An aspartate on a loop between two helices marks this site on the target, an acyl carrier protein from Actinomycetes. Around it lie glycines, leucines, histidines and further acidic residues. The binder is a nanobody of 124 residues.

Target sequence (possibly one domain of the protein): MSERVPTSTRDEVRQRILDWLGEELGDPHITGADNFLELGGHSMMAIELKTRIAREYGLSIGLADLFQRSISVAVARAEDGKATV

Starting nanobody: QVQLQESGGGLVQAGGSLRLSCAASGRTSSLFIVGWFRQAPGKEREFVAAVRLIKDRTYYADSVKGRFTISRDNAKNTVFLQMNSLKPEDTAVYYCAGQERGGNLRKAESYDYWGKGTQVTVSS

The predicted pose of the binder on its target:
């Protein structure tokens, strides 16, 4: 039920992802409503993104969520736990 | 394999307008982005405009914002560049380009397919 990572951290993670994708894709208009694959993302980019977010924030973004859902939903569904153990 | 063919270039006086077309054929379902680049003699190819084919989101170089409009005709796999208020500085060969995935829409090296180009000459 309760999320161990604060909402403000998840907001920060979302913005971090949007900033990275904006730079990588040359696209300043990416929002949390966009889907990673619809933006032209691919599996190597997704793995790099997941790895960076896990390292920097202790959140594990599901690759299936990233491919199938919006960026905002994928971040909201990401599991914390690396930092608590 | 995707083939791109530009048309609509020509000679026009400053302040005039031209409309470029880029017809795509072949495996067009593989494209995510179509862009326009231009190259003046002795200069590098530079980004002009692009459209993401999902939701038709559009992007422009600062030098052309408000003057150029990129659009598409979904039924014909055709992308257009409407160029208004043309200046002599817009003189260049204009290239249509397409890219599949994961590339920067503003960088020429991210584009997989290129047309042969069409000359636009703007006289003062």
């Amino acid at each position: 039920m309760s999320e161990r990572v604060p909402t403000s951290t998840r907001d920060e993670v979302r913005q971090r992802i949007l900033d990275w994708l904006g730079e990588e894709l040359g696209d300043p208009h990416i929002t949390g409503a966009d889907n990673f694959l619809e933006l032209g993302g691919h599996s190597m980019m997704a793995i790099e993104l997941k790895t960076r977010i896990a390292r920097e924030y202790g959140l594990s973004i599901g690759l299936a969520d990233l491919f199938q859902r919006s960026i905002s939903v994928a971040v909201a569904r990401a599991e914390d736990g690396k930092a608590t153990v | 394999q995707v083939q791109l063919q530009e048309s609509g270039g020509g000679l026009v006086q400053a302040g005039g307008s031209l409309r470029l077309s880029c017809a795509a054929s072949g495996r067009t379902s593989s494209l995510f982005i179509v862009g326009w680049f231009r190259q003046a003699p002795g200069k590098e190819r530079e980004f002009v405009a692009a459209v993401r084919l999902i939701k038709d989101r559009t992007y422009y170089a600062d030098s052309v914002k408000g003057r150029f409009t990129i659009s598409r005709d979904n039924a014909k796999n055709t992308v257009f560049l409407q160029m208004n208020s043309l200046k002599p500085e817009d003189t260049a060969v204009y290239y249509c380009a397409g890219q599949e995935r994961g590339g920067n829409l503003r960088k020429a090296e991210s584009y997989d397919y290129w047309g042969k180009g069409t000359q636009v000459t703007v006289s003062s």

All structures here are models, and every effect on binding is a prediction from evaluating them, with nothing measured. Numbering runs sequentially along each chain, without an antibody scheme.

The aspartate is the target's D27. At the start, the binder's CDR2 meets it with a salt bridge from R52 and a hydrogen bond from Y59, while R57 pairs with the target's D34. The binder's F32, in CDR1, and I54, in CDR2, lie against the target's E38. CDR3 residues 101 to 106 run past the target's E23 to D27 and G40. Each round alters the working design, the best so far, and is compared with it.

Round 1 tries G102L, and predicted affinity falls sharply. The binder's G102 makes a backbone-to-backbone hydrogen bond with the target's G40, whereas the leucine variant has no reliable placement on the target. Two glycines can approach very closely, and a side chain probably interferes with that approach or with the shape of CDR3.

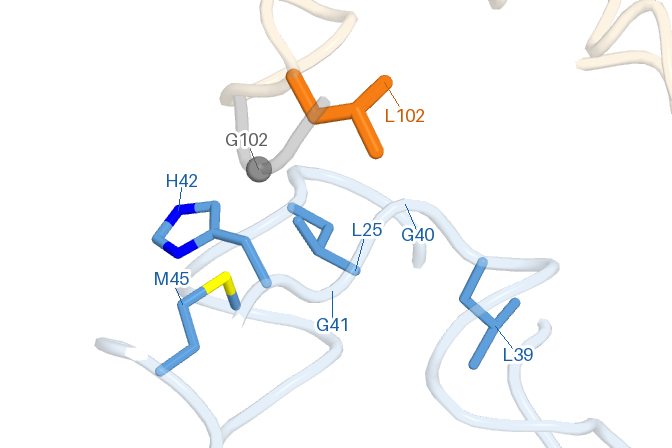
G102L near the target's L25, G40 and M45, with the old side chain gray, the new one orange and target residues blue. Throughout, dashed lines are the polar contacts of just the one model drawn; the text counts only contacts that most of the models share.

Round 2, F32D+Y59V, is expected to hurt. The aspartate gives up the phenylalanine's contact with the target's E38 and G40, plausibly repelled by the glutamate. Valine still touches the target's D27 but cannot hydrogen bond to it and no longer reaches H29. The binder's R57 replaces R52 as the salt-bridge partner of D27, and the G102 backbone bond disappears. Either change could be responsible.

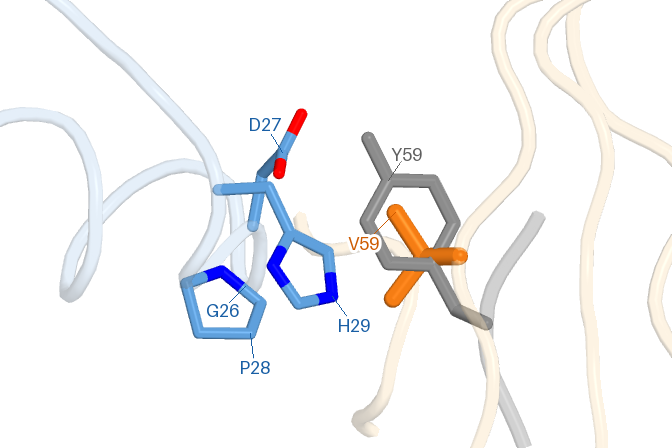
Y59V beside the target's D27 and H29.

With R101E+G103N in round 3, the nanobody is far less likely to bind, by the model. Its R101 had rested on the target's G40, and its G103 had grazed E24 and L25; now no dependable arrangement emerges. A new negative charge may suit this acidic site poorly, and asparagine may disturb the loop, but the effects cannot be separated.

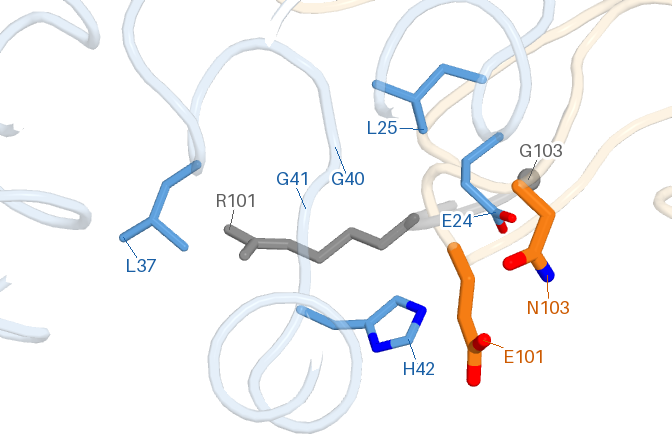
R101E+G103N with the target's E24, L25, G40 and H42.

In round 4, F32K+G102F makes the modelled interface deteriorate badly. Lysine keeps contact with the target's G40 but loses E38. The new phenylalanine lies against the target's L25, G40, H42 and M45, without the glycine's backbone bond. Touching more of the target does not by itself make a better design.

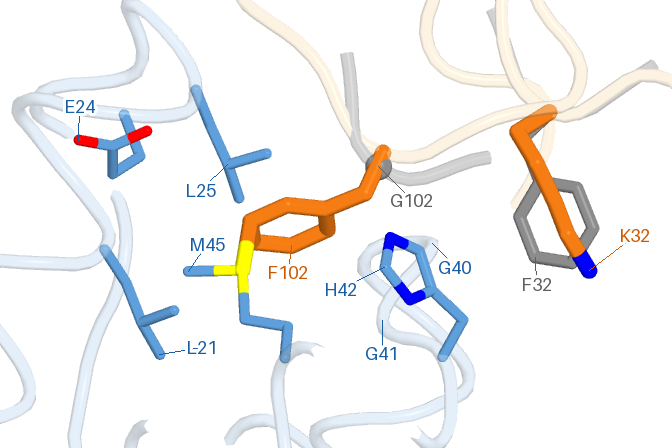
G102F+F32K with the target's L25, G40, H42 and M45.

L105Y, in round 5, is expected to give a much weaker binder. The binder's L105 bonds backbone to backbone with the target's L25 and lies over G26 and D27. With tyrosine, the model cannot place the nanobody with confidence. The long, rigid side chain may not fit while that backbone bond holds.

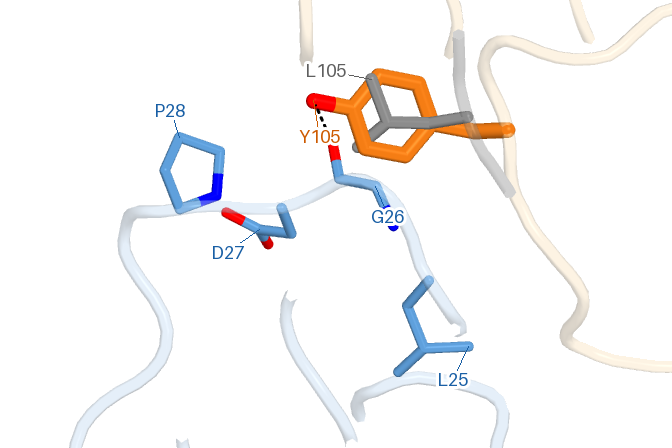
L105Y against the target's L25, G26 and D27.

Round 6 brings G102Q, and predicted affinity drops steeply. The binder's backbone bond to the target's G40 gives way to an uncertain docking. A flexible polar side chain fares like the hydrophobic leucine, which suggests that the difficulty lies in losing glycine, whatever the polarity of its replacement.

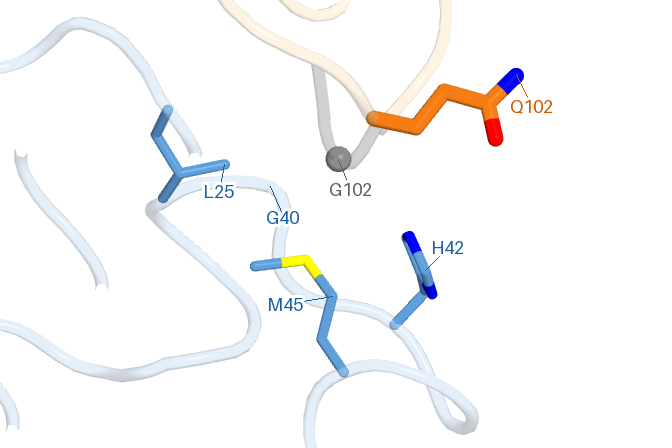
G102Q among the target's L25, G40, H42 and M45.

Round 7 pairs Y59R+G102S and is expected to hurt greatly. The original residues made hydrogen bonds to the target's D27 and G40 respectively, and the variant finds no convincing position. Arginine could in principle pair with D27, and serine is small, yet together they fail in the model. The serine's own share is unknown.

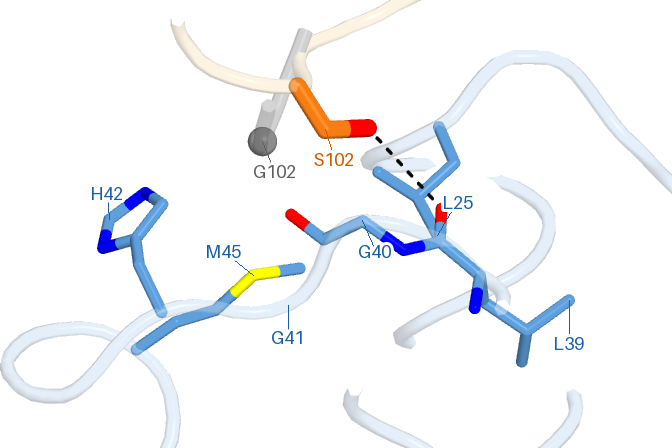
G102S near the target's L25, G40 and M45.

In round 8, R106L makes predicted affinity rise. The arginine hydrogen bonded to the backbone of the target's G26 and lay against it; leucine keeps only the packing. Elsewhere, the binder's F32 gains contact with the target's L39, and its K55 forms a salt bridge with E38. A compact nonpolar group may cover the glycine at less cost than a long charged one. R106L joins the working design.

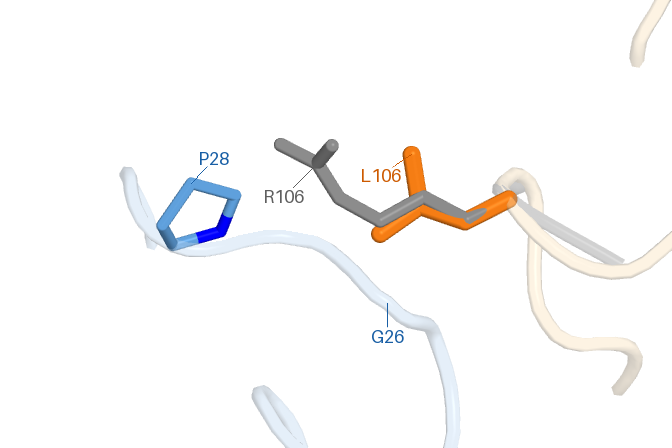
R106L beside the target's G26 and P28.

With F32N+G103A in round 9, the modelled interface deteriorates. Asparagine only skims the target's E38, L39 and G40, where the ring had sat firmly, and alanine stays as marginal to E24 and L25 as glycine was. The binder's N104 gains a backbone bond to the target's E24. However, its R57 loses a salt bridge that the working design makes to D27, and its R101 loses a bond to the L37 backbone.

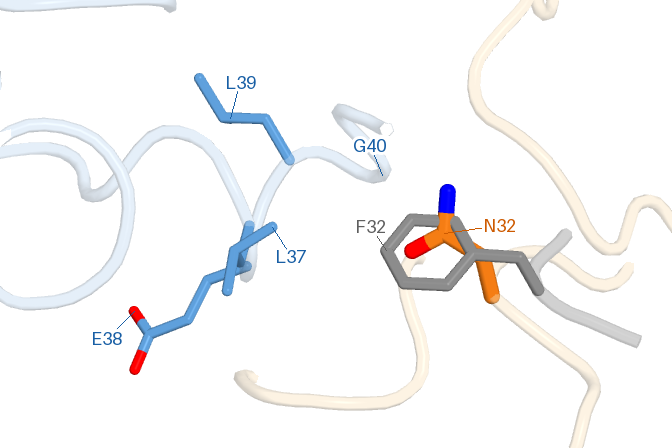
F32N with the target's E38, L39 and G40.

Round 10 repeats F32K+G102F, now with L106 present, and the design is far less likely to bind, by the model. Lysine retains only the target's G40. The ring at binder position 102 spreads over the target's L21, E24, L25, G40, G41 and M45, again without the backbone bond. Leucine at 106 does not rescue the pair.

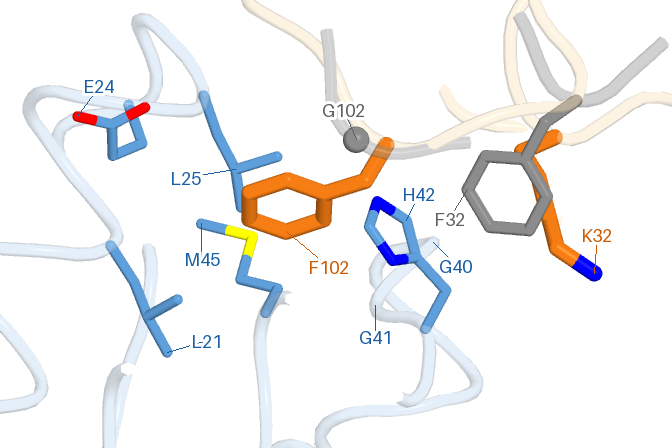
G102F+F32K with the target's L21, E24, L25, G40 and M45.

Round 11 tests G103A alone, and it is expected to hurt. Like glycine, alanine hardly meets the target's E24 and L25. The binder's N104 gains its backbone bond to E24, but F32 leaves L39, K55 stops resting on E38, and R57 loses D27. The methyl group seems to act indirectly, by shifting the loop. This also means that the decline in round 9 cannot simply be blamed on F32N.

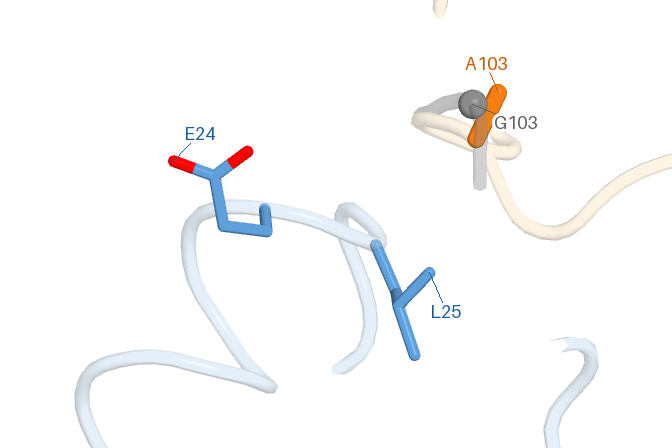
G103A next to the target's E24 and L25.

Predicted affinity falls in round 12, with F32Y+R101K. Tyrosine keeps the target's E38 and G40 but loses L39. In the working design, R101 hydrogen bonds to the backbone of the target's L37 and G41 and rests on G40 and H42; lysine merely brushes the last two. It preserves the charge but lacks arginine's broad, flat set of hydrogen-bond donors, which may matter, although the tyrosine could contribute too.

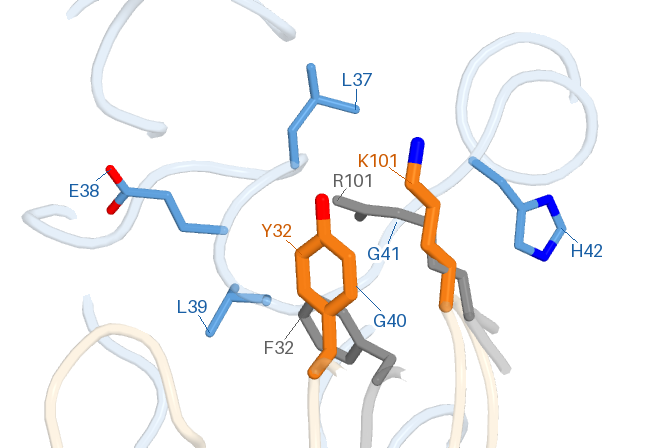
F32Y+R101K along the target's L37 to H42.

G102L+L105V, in round 13, is expected to yield a far weaker binder. Both original residues bond to target backbone, at G40 and L25 respectively, and the variant has no trustworthy binding position. Since G102L was already very damaging alone in the model, this says little about valine.

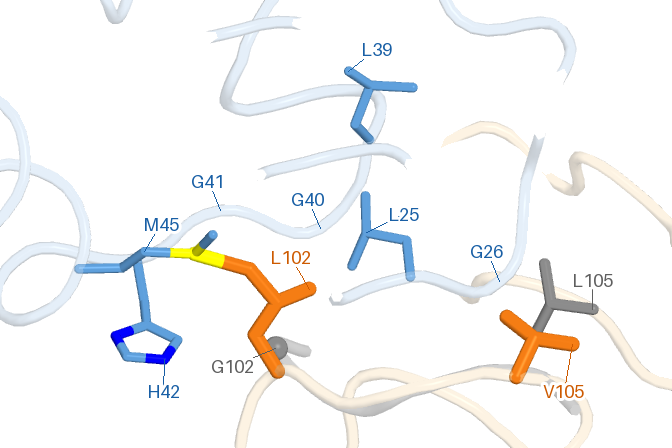
G102L+L105V with the target's L25, G26 and G40.

Round 14 makes the single change I54N, and the nanobody is less likely to bind, by the model. Asparagine stays against the target's E38, as isoleucine did, and adds a hydrogen bond to its backbone, while the binder's R57 loses its salt bridge to D27. The new bond may not repay the cost of stripping water from an amide and losing nonpolar surface.

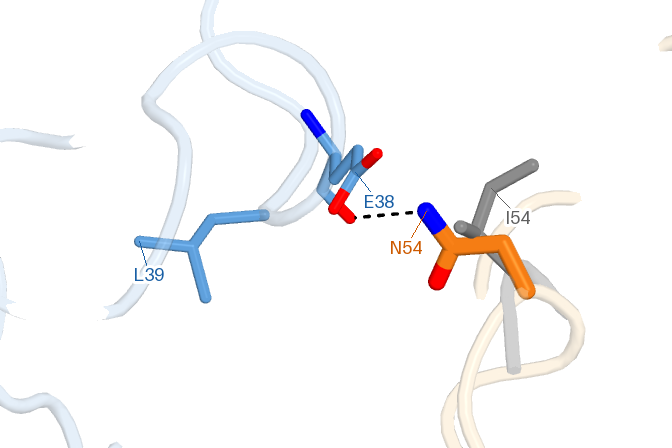
I54N beside the target's E38 and L39.

In round 15, F32G+L106F sends predicted affinity down sharply. Glycine removes the ring that covered the target's E38, L39 and G40, and phenylalanine replaces the leucine on G26 with something bulkier. The model settles on no clear complex. Lost packing at one position or crowding at the other could explain it.

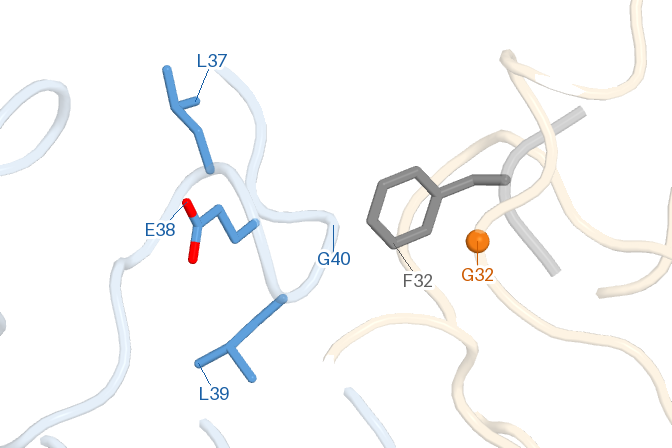
F32G near the target's E38, L39 and G40.

With G103A+S110G in round 16, the modelled interface improves. Alanine still just grazes the target's E24 and L25, and neither serine nor glycine at binder position 110 makes lasting contact. The binder's N104 gains the backbone bond to E24, while F32 loses L39 and K55 loses E38, salt bridge included. These contacts do not explain the gain. G103A alone was expected to hurt, so S110G makes the difference in this pairing, perhaps by letting CDR3 relax. Both changes enter the working design.

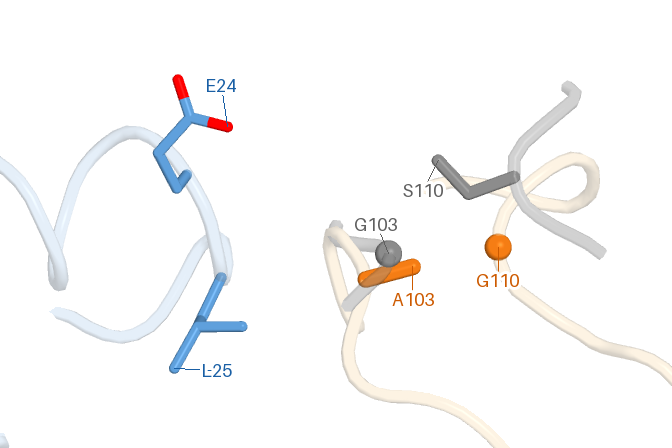
G103A+S110G, with the target's E24 and L25.

Round 17, I54L+N104F, is expected to hurt severely. The binder's I54 had rested on the target's E38, and its N104 had bonded to the E24 backbone while lying on L25. Afterwards the docking is unreliable. Replacing a small polar residue with a ring is the more drastic change, but the leucine cannot be cleared.

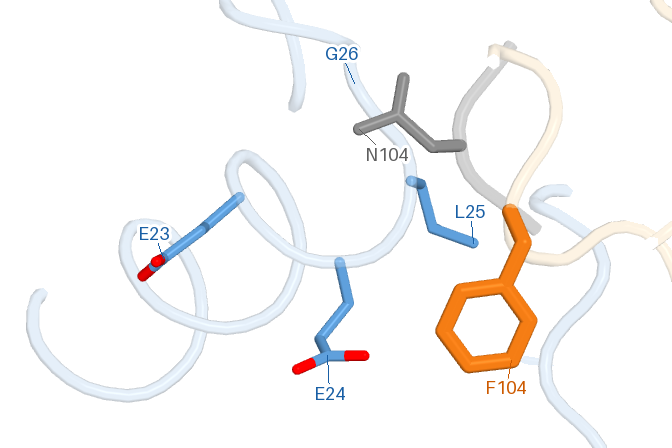
N104F by the target's E23, E24 and L25.

F32P+R52Y, in round 18, leaves the design much less likely to bind, by the model, and without a credible placement. Tyrosine cannot reproduce the salt bridge from the binder's R52 to the target's D27, and the arginine also bonded to the L39 backbone. Proline removes the ring from E38 and G40 and may distort CDR1 as well.

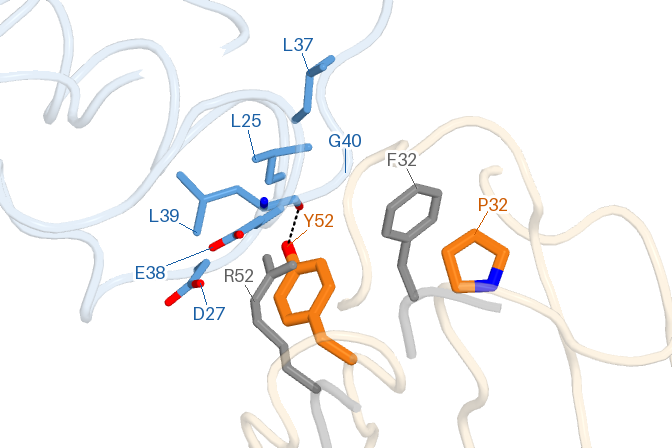
R52Y+F32P with the target's D27, E38, L39 and G40.

In round 19, F32K+A103Y makes predicted affinity fall a long way. The binder's F32 had covered the target's E38 and G40, and its A103 had lightly touched E24 and L25; the variant's position is too uncertain to assign contacts. Tyrosine may overfill the loop, though lysine at 32 also featured in earlier large declines.

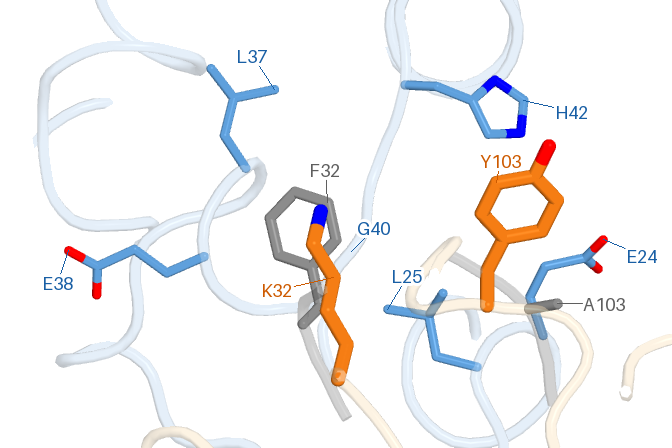
A103Y+F32K with the target's E24, L25, E38 and G40.

The best design overall is that of round 16, carrying G103A+R106L+S110G. It is expected to be a stronger binder than the starting nanobody, and its modelled interface is moderately confident.

Final nanobody: QVQLQESGGGLVQAGGSLRLSCAASGRTSSLFIVGWFRQAPGKEREFVAAVRLIKDRTYYADSVKGRFTISRDNAKNTVFLQMNSLKPEDTAVYYCAGQERGANLLKAEGYDYWGKGTQVTVSS

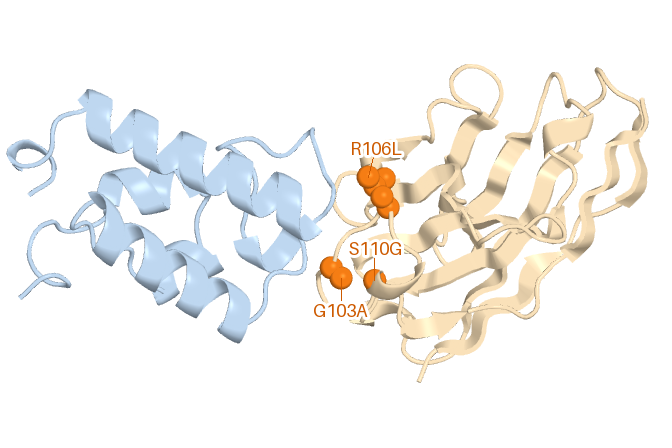
The final complex, with the target pale blue, the binder pale orange and side chains that differ from the start as orange spheres.

The predictions favor a binder whose CDR3 lies close against the target's backbone. Binder positions 102, 104 and 105 make backbone bonds to the target's G40, E24 and L25. Glycine at 102 is the clearest preference, and leucine does much better than tyrosine at 105. Leucine is preferred to arginine at 106, over the target's G26. Alanine at 103 is favored only alongside glycine at 110, which was never tried alone.

Around the acidic residues, the best model keeps the binder's R52 and Y59 on the target's D27, and R57 on D34. It places nonpolar F32 and I54 against E38, with R101 on H42 and the small polar N104 on L25. Among these, only position 54 was changed alone, so the other preferences are less certain.

By these predictions, the things to avoid are any side chain at 102, new aromatic bulk along 103 to 106, added negative charge facing the site, and giving up nonpolar packing at 32 or 54, even for an extra hydrogen bond.